The target is a PatA-like N-terminal domain-containing protein: MPRTGSLKNMPVQNLFQWIEMSAKTGVLVLWKEEIEKCFCFKDGRIIFVSSRKEGERLGEFLSMSDEVAEEKMKDALLESNDLKVPFTQYLIENNVVSKEFLEVAVKELAEVIFQDLLTWTDGRFEFFDGLPDIVSQGPVFMSTSYLVFKVYKKE

The starting binder is a nanobody (VHH): DVQLVESGGGSVQAGGSLRLSCAASGKNVFIFAMGWFRQAPGKEREGVAAGWRLWDYTYYADSVKGRFTVSLDNAENTVYLQMNSLKPEDTALYYCAAARRINNDVLSPDAYDYWGQGTQVTVSS

Co-folded model of the target and the binder:
Amino acid sequence: MPRTGSLKNMPVQNLFQWIEMSAKTGVLVLWKEEIEKCFCFKDGRIIFVSSRKEGERLGEFLSMSDEVAEEKMKDALLESNDLKVPFTQYLIENNVVSKEFLEVAVKELAEVIFQDLLTWTDGRFEFFDGLPDIVSQGPVFMSTSYLVFKVYKKE
Amino acid sequence: DVQLVESGGGSVQAGGSLRLSCAASGKNVFIFAMGWFRQAPGKEREGVAAGWRLWDYTYYADSVKGRFTVSLDNAENTVYLQMNSLKPEDTALYYCAAARRINNDVLSPDAYDYWGQGTQVTVSS
């Protein structure tokens, strides 16, 4: 499997299955035009997701649940950057959200991001070995195959 | 291949400000991080400021914290360095750098794959 390529030649489902089967640890980045999406993997399991698409940012997603105000999420992001700690770790350690709530939210966000990603007929991907310190050890360890199944089930 | 083009250098008196910009060009290449480095005559190249494109985290050398601000325009693959309260010690050739690898030592030159030719910043006392 190439580490970089076109989604036209490597469908998203096959790419995710390859990462899981090969037990990859690293960051999958996918982009089309100005939209960038990121899935962080540890031993083939998803531990974190992010997206530059409006409505797919973790802070925005968390604020939609009425558990935490959007302004408090913005403050947390700024403070975590200033302290050089992962955003998700900051949220848990400072009791902004519970660990259990965050795990559910990240899994739901992953489904939203992946569902949009399946509509991409073109775009590019690259897999980067290793994990950045700032994206925490992940509040989740989600089966990649389960994510794919759950999103297709909803269709 | 990635090409980096810096602009915005020049001469300014101490206490002044300058804004550097650097655009990365290249097809089918994702840039994971971008940053600014500087090298004064007779000294080693040192990290000044850098950031991840995906997570809006930025890093600064201690010598520039509070005076310099790095920002990234992710849509344009462009990084900026706003330099305020400039000192003669800031005089150096400033290089833009871009990374296609994950290396958590973001202010190390070893983390970066592509380099610009540099733009001179001169701060007179």

The site spans strands bearing the target's hydrophobic V27, V29, W31, C38 and F128, beside a loop carrying P132, I134 and V135. Charged target residues, including E36, R52, R124 and E126, also take part, as does the stretch from S80 to F87. Numbering is sequential along each chain and follows no antibody scheme.

All structures and binding outcomes here are computer predictions, not measurements. Each mutant is built on and compared with the current lead, initially the starting binder.

## R100L and N104R

In CDR3, the binder's R100 forms a salt bridge with target E126, while its N104 hydrogen-bonds to the target's L131–D133 loop. Is R100L with N104R bad news for binding?

Yes, predicted binding suffers badly, and the pair is dropped. The mutant cannot be placed reliably on the target, so its contacts are unknown. Losing the salt bridge or crowding the loop with arginine could each be responsible.

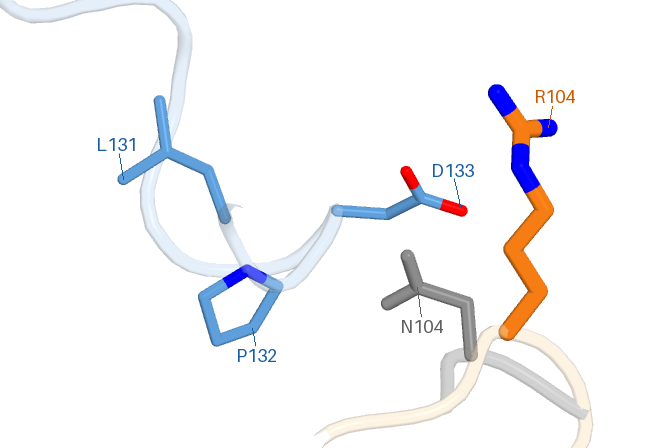
N104R is laid onto the earlier pose, with the old side chain grey, the new one orange, and target L131, P132 and D133 blue. Each close-up shows one of several predicted models, with close polar atoms joined by dashes; only those that persist from model to model count as bonds in the text.

## Y57S

The binder's Y57, in CDR2, rests against target N81 and I134 and hydrogen-bonds to S80 and the F87 backbone. Does Y57S favour binding or disfavour it?

Neither, the prediction suggests, so tyrosine stays. Serine only grazes target I134, which implies that the tyrosine's contacts bring little net benefit.

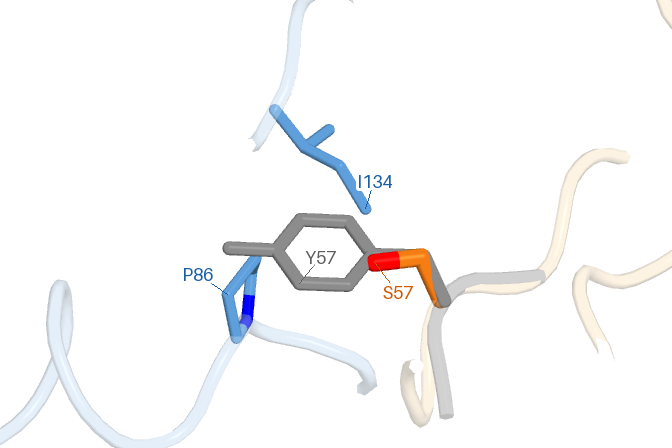
Y57S appears near target P86 and I134, with the old binder laid onto the new pose.

## Y59G

Nearby in CDR2, Y59 leans on target K84. Would you expect Y59G to push affinity up or down?

Computed affinity hardly moves, and the current lead stands. Glycine makes no lasting contact, and packing on target R124 and P132 thins, but the binder's Y57 now reaches K84 and may compensate.

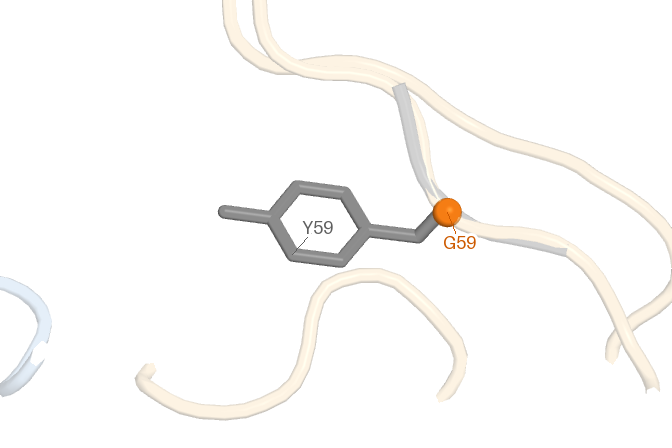
Y59G is shown with the old binder laid onto the new pose and no target residue close enough to draw.

## F32L

In CDR1, F32 lies against target V27, F128 and P132. True or false: F32L makes the nanobody a weaker binder?

False: it is predicted to bind far more strongly, and this mutant becomes the current lead. Leucine keeps only the contact with target F128. Elsewhere, the binder's F30 gains a backbone hydrogen bond to target E126, and its framework N74 bonds to target E36. A smaller side chain that is still hydrophobic may let the surrounding residues settle better.

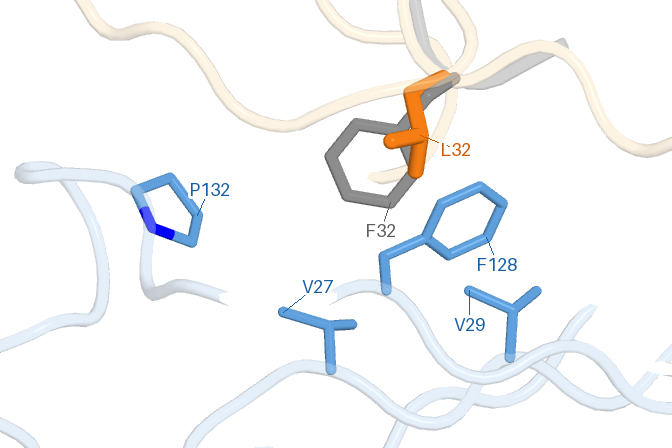
F32L is shown among target V27, V29, F128 and P132.

## N28T and L54H

CDR1's N28 touches target R124, while CDR2's L54 sits on target V29 and C38 and bonds through its backbone to R52. In which direction, if any, does binding move with N28T and L54H?

Downward: modelled binding deteriorates, and neither mutation is kept. Threonine loses hold of R124. Histidine retains the leucine's packing partners, but its backbone bond moves to target S50. Despite some new packing elsewhere, target R52 loses its salt bridge with binder D56 and lies close to the like-charged binder R53. That repulsion, or a polar ring on a hydrophobic patch, may contribute, though neither mutation is tested alone.

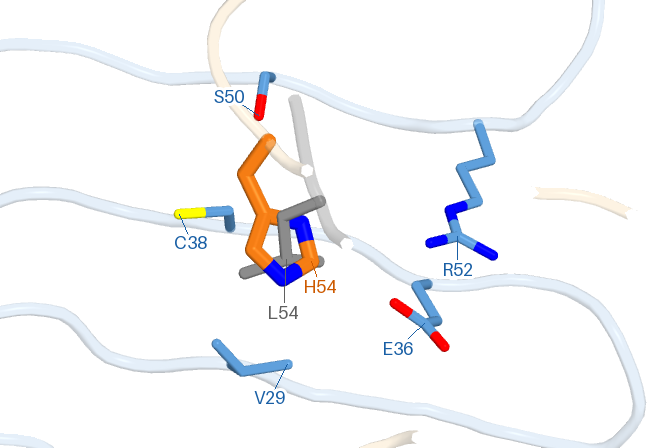
L54H is shown with target V29, E36, C38, S50 and R52.

## L54F and I102K

The binder's L54 covers target V29 and C38, and its I102, in CDR3, lies along target G130, L131 and P132. Do L54F and I102K together spell trouble?

They do: predicted binding falls sharply, and the current lead is retained. No dependable bound structure emerges. Phenylalanine may be too bulky, or lysine may bury a charge without a partner.

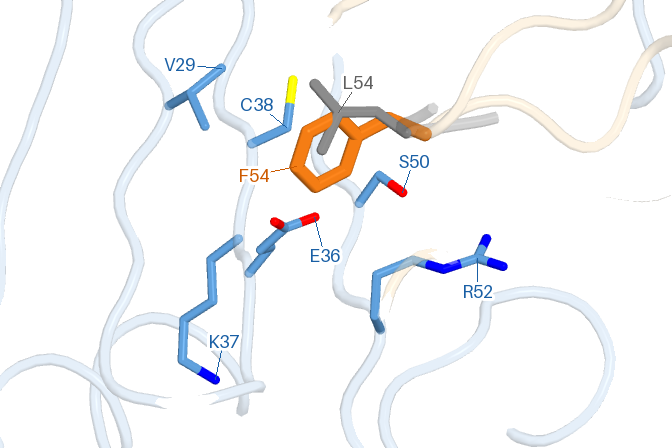
L54F is shown near target V29, E36, C38, S50 and R52.

## W52Y and R53G

In CDR2, W52 contacts target P132 and I134, while R53 makes a salt bridge with target E36 and a backbone hydrogen bond to target R52. Does W52Y with R53G help binding or hinder it?

Neither, by the prediction, and the pair is set aside. Tyrosine keeps the P132 contact and glycine the backbone bond, which needs no side chain. The salt bridge seems dispensable here, perhaps because binder L54 now rests against E36.

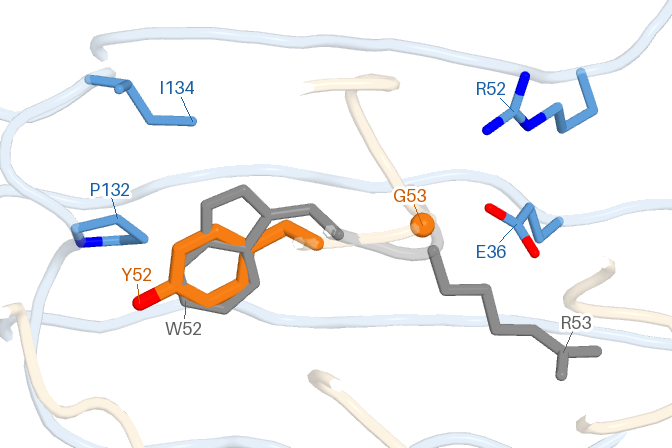
W52Y and R53G appear beside target E36, R52, P132 and I134.

## D110S

The binder's D110 belongs to CDR3 but has no persistent contact with the target. What is your view: does D110S raise affinity or lower it?

Predicted affinity stays about level, so aspartate remains. Serine does not engage the target either, which probably explains why removing this charge matters so little.

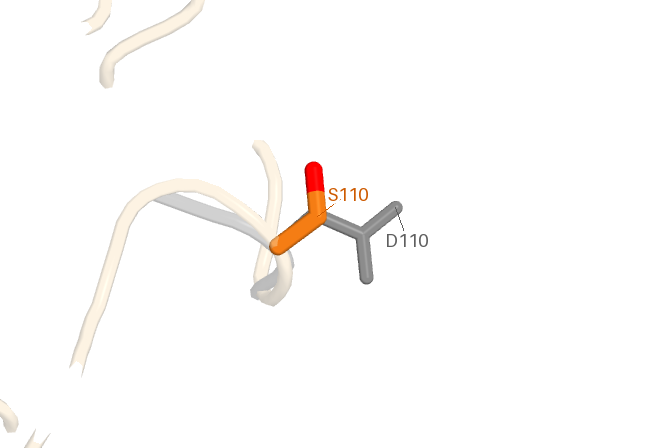
D110S is shown with no target residue near enough to draw.

## Y57H and Y59S

In the current lead, Y57 touches target N81 and I134 and bonds to the V85 and F87 backbones, while Y59 meets target K84. True or false: Y57H with Y59S weakens binding?

False: computed binding barely shifts, and the current lead holds. Histidine keeps only I134, serine has no stable partner, and the hydrogen bonds from binder F30 and N74 disappear. Both tyrosines look replaceable, and those two bonds alone are unlikely to explain the gain from F32L.

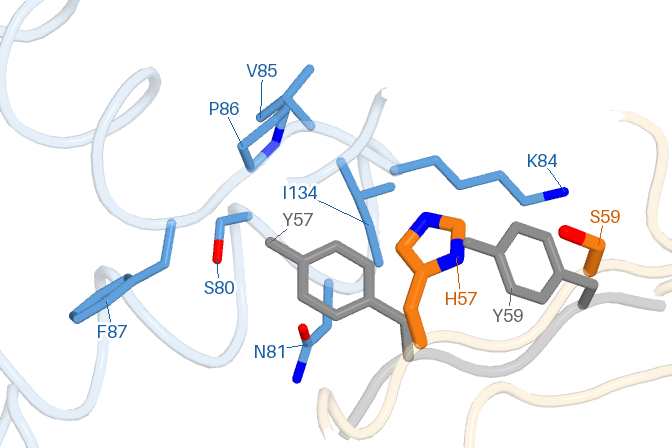
Y57H and Y59S are shown with target N81, K84, V85, F87 and I134.

## R53P and Y57I

The binder's R53 engages target E36 and R52, and its Y57 reaches target N81, V85, F87 and I134. Which way does binding go with R53P and Y57I?

There is no clear predicted change, and neither is carried forward. Proline loses the arginine's contacts, and isoleucine merely brushes target I134 and V135. The nanobody shifts, bringing its F30, L54 and W55 against target C38, F48 and C40, respectively. This fresh hydrophobic packing may offset the losses.

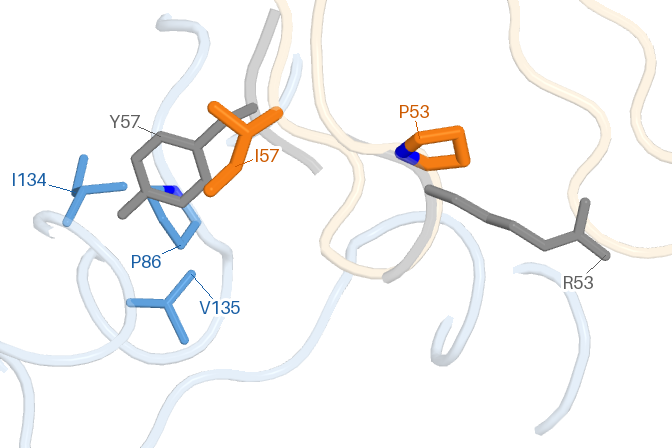
Y57I and R53P are shown with target P86, I134 and V135, the old binder laid onto the new pose.

## N104Y

CDR3's N104 lies against target P132 and D133, hydrogen-bonding to the latter's side chain and backbone. Frankly, is N104Y bad news?

No, the predicted news is neutral, and asparagine stays. Tyrosine gives up the hydrogen bonds but still rests on D133. Those bonds may be worth little because water can satisfy the same groups.

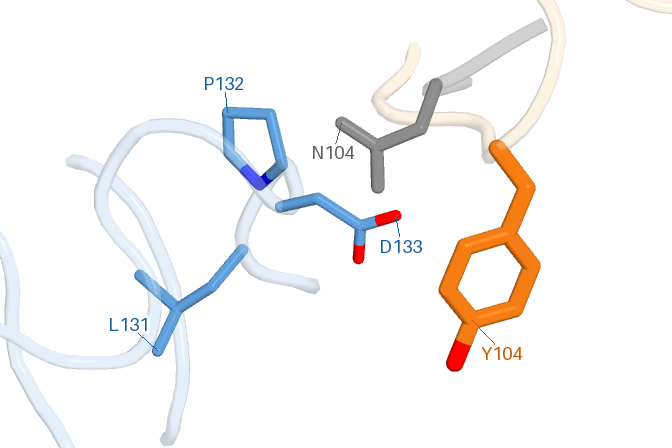
N104Y is shown beside target L131, P132 and D133.

## N28E and D105N

The binder's N28 rests on target R124, whereas its D105, in CDR3, has no regular partner on the target. Does N28E with D105N favour binding or disfavour it?

It favours predicted binding, and this mutant becomes the current lead. Glutamate keeps the packing and adds a backbone hydrogen bond to R124. Binder N105 stays out of contact, and binder F30 loses its bond to target E126. A negative charge near arginine plausibly helps, although no salt bridge appears and the credit cannot be divided between the mutations.

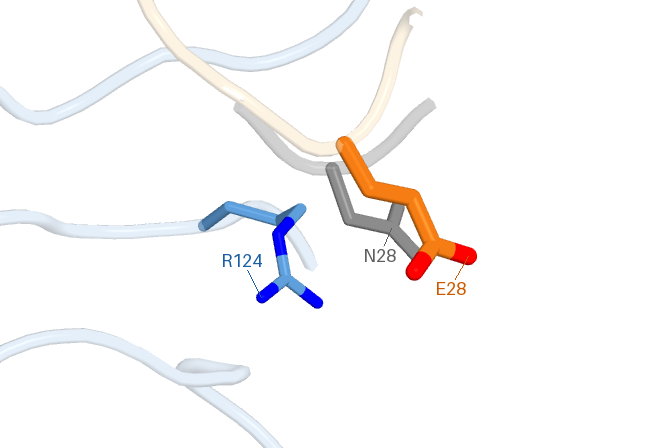
N28E is shown next to target R124.

## V29L and W52Y

The binder's own V29, in CDR1, skims target W31, and its W52 sits on target P132. Would you say V29L with W52Y sends affinity up or down?

Down, in the prediction, so the pair is discarded. Leucine lightly touches target W31 and E126, while tyrosine trades P132 for I134. Aromatic rings stack well on proline, and losing that contact may be the cost, since tyrosine preserves it in the neutral pairing with R53G.

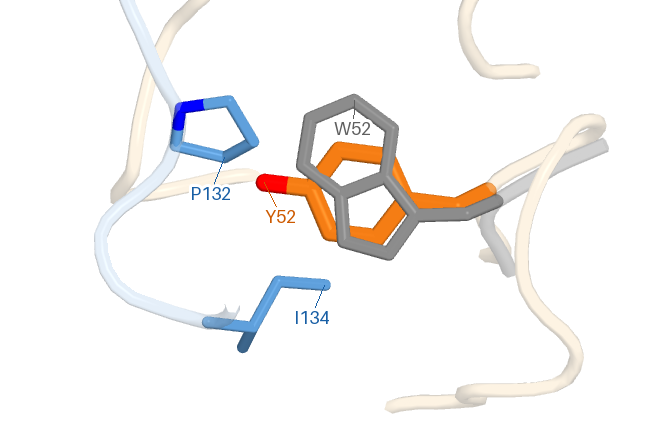
W52Y is shown with target P132 and I134.

## V29L

Now take V29L alone, replacing the binder valine that just reaches target W31. True or false: it makes a weaker binder?

False: modelled binding is much the same, and valine is kept. Leucine again grazes target W31 and E126, and binder F30 regains its backbone bond to E126. The previous loss therefore points to W52Y, alone or in combination with V29L.

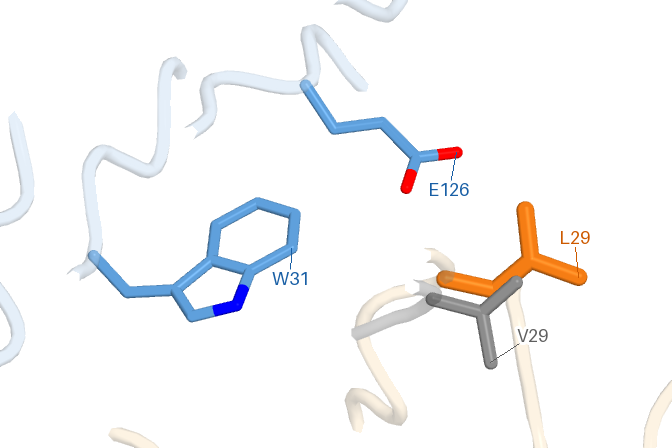
V29L appears near target W31 and E126.

## V29A

V29A shortens the same binder valine, with its glancing contact on target W31. In which direction does binding change?

In neither, as computed, and the current lead stands. Alanine makes no sustained contact. Binder N74 lets go of target E36, while binder T58 gains a backbone bond to target N81. The side chain at 29 seems too peripheral to matter much.

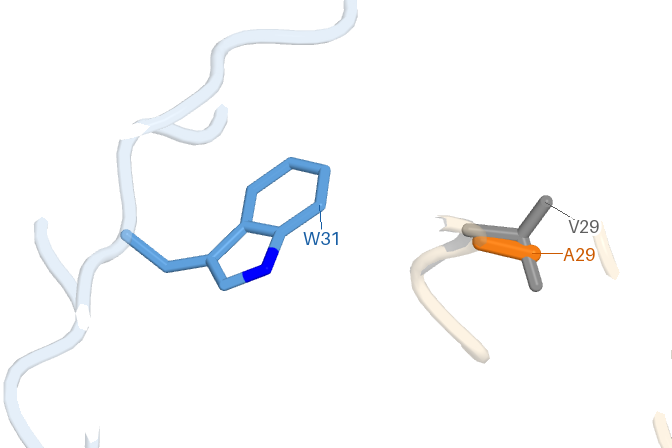
V29A is shown near target W31.

## What the target wants

The best design overall carries N28E, F32L and D105N and is predicted to bind far better than the start: DVQLVESGGGSVQAGGSLRLSCAASGKEVFILAMGWFRQAPGKEREGVAAGWRLWDYTYYADSVKGRFTVSLDNAENTVYLQMNSLKPEDTALYYCAAARRINNNVLSPDAYDYWGQGTQVTVSS

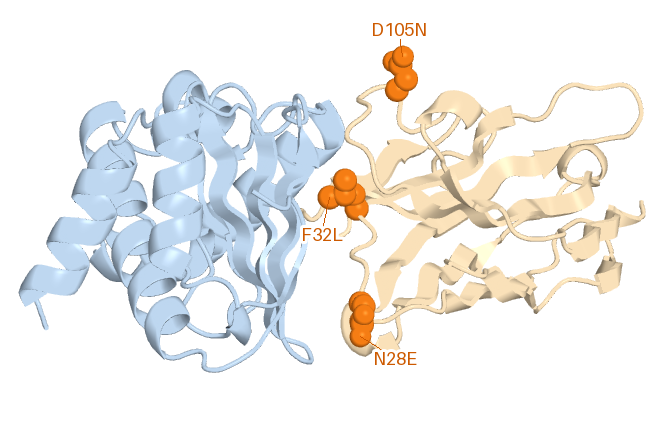
The final complex shows the target in pale blue, the binder in pale orange, and the side chains that differ from the start as orange spheres.

The predictions favour a hydrophobic centre with carefully sized side chains. In the confidently modelled final interface, binder F30, L32, L54 and W55 cover the target's strands, while W52, W55 and I102 meet the loop around target P132. The clearest preference is for leucine over phenylalanine at binder position 32. The case for F30 and W55 rests on contacts alone.

Around that centre, the favoured design matches charges, with binder E28 near target R124, D56 paired with target R52, and R100 with target E126. The predictions argue for keeping the binder's W52, L54, R100 and I102. They caution against tyrosine at 52, a ring at 54, loss of charge at 100 and added positive charge at 102 or 104, though each warning comes from paired mutations. Binder positions 29, 53, 57, 59 and 110 tolerate substitution, and 104 accepts tyrosine, so even a well-connected residue may add little to predicted binding.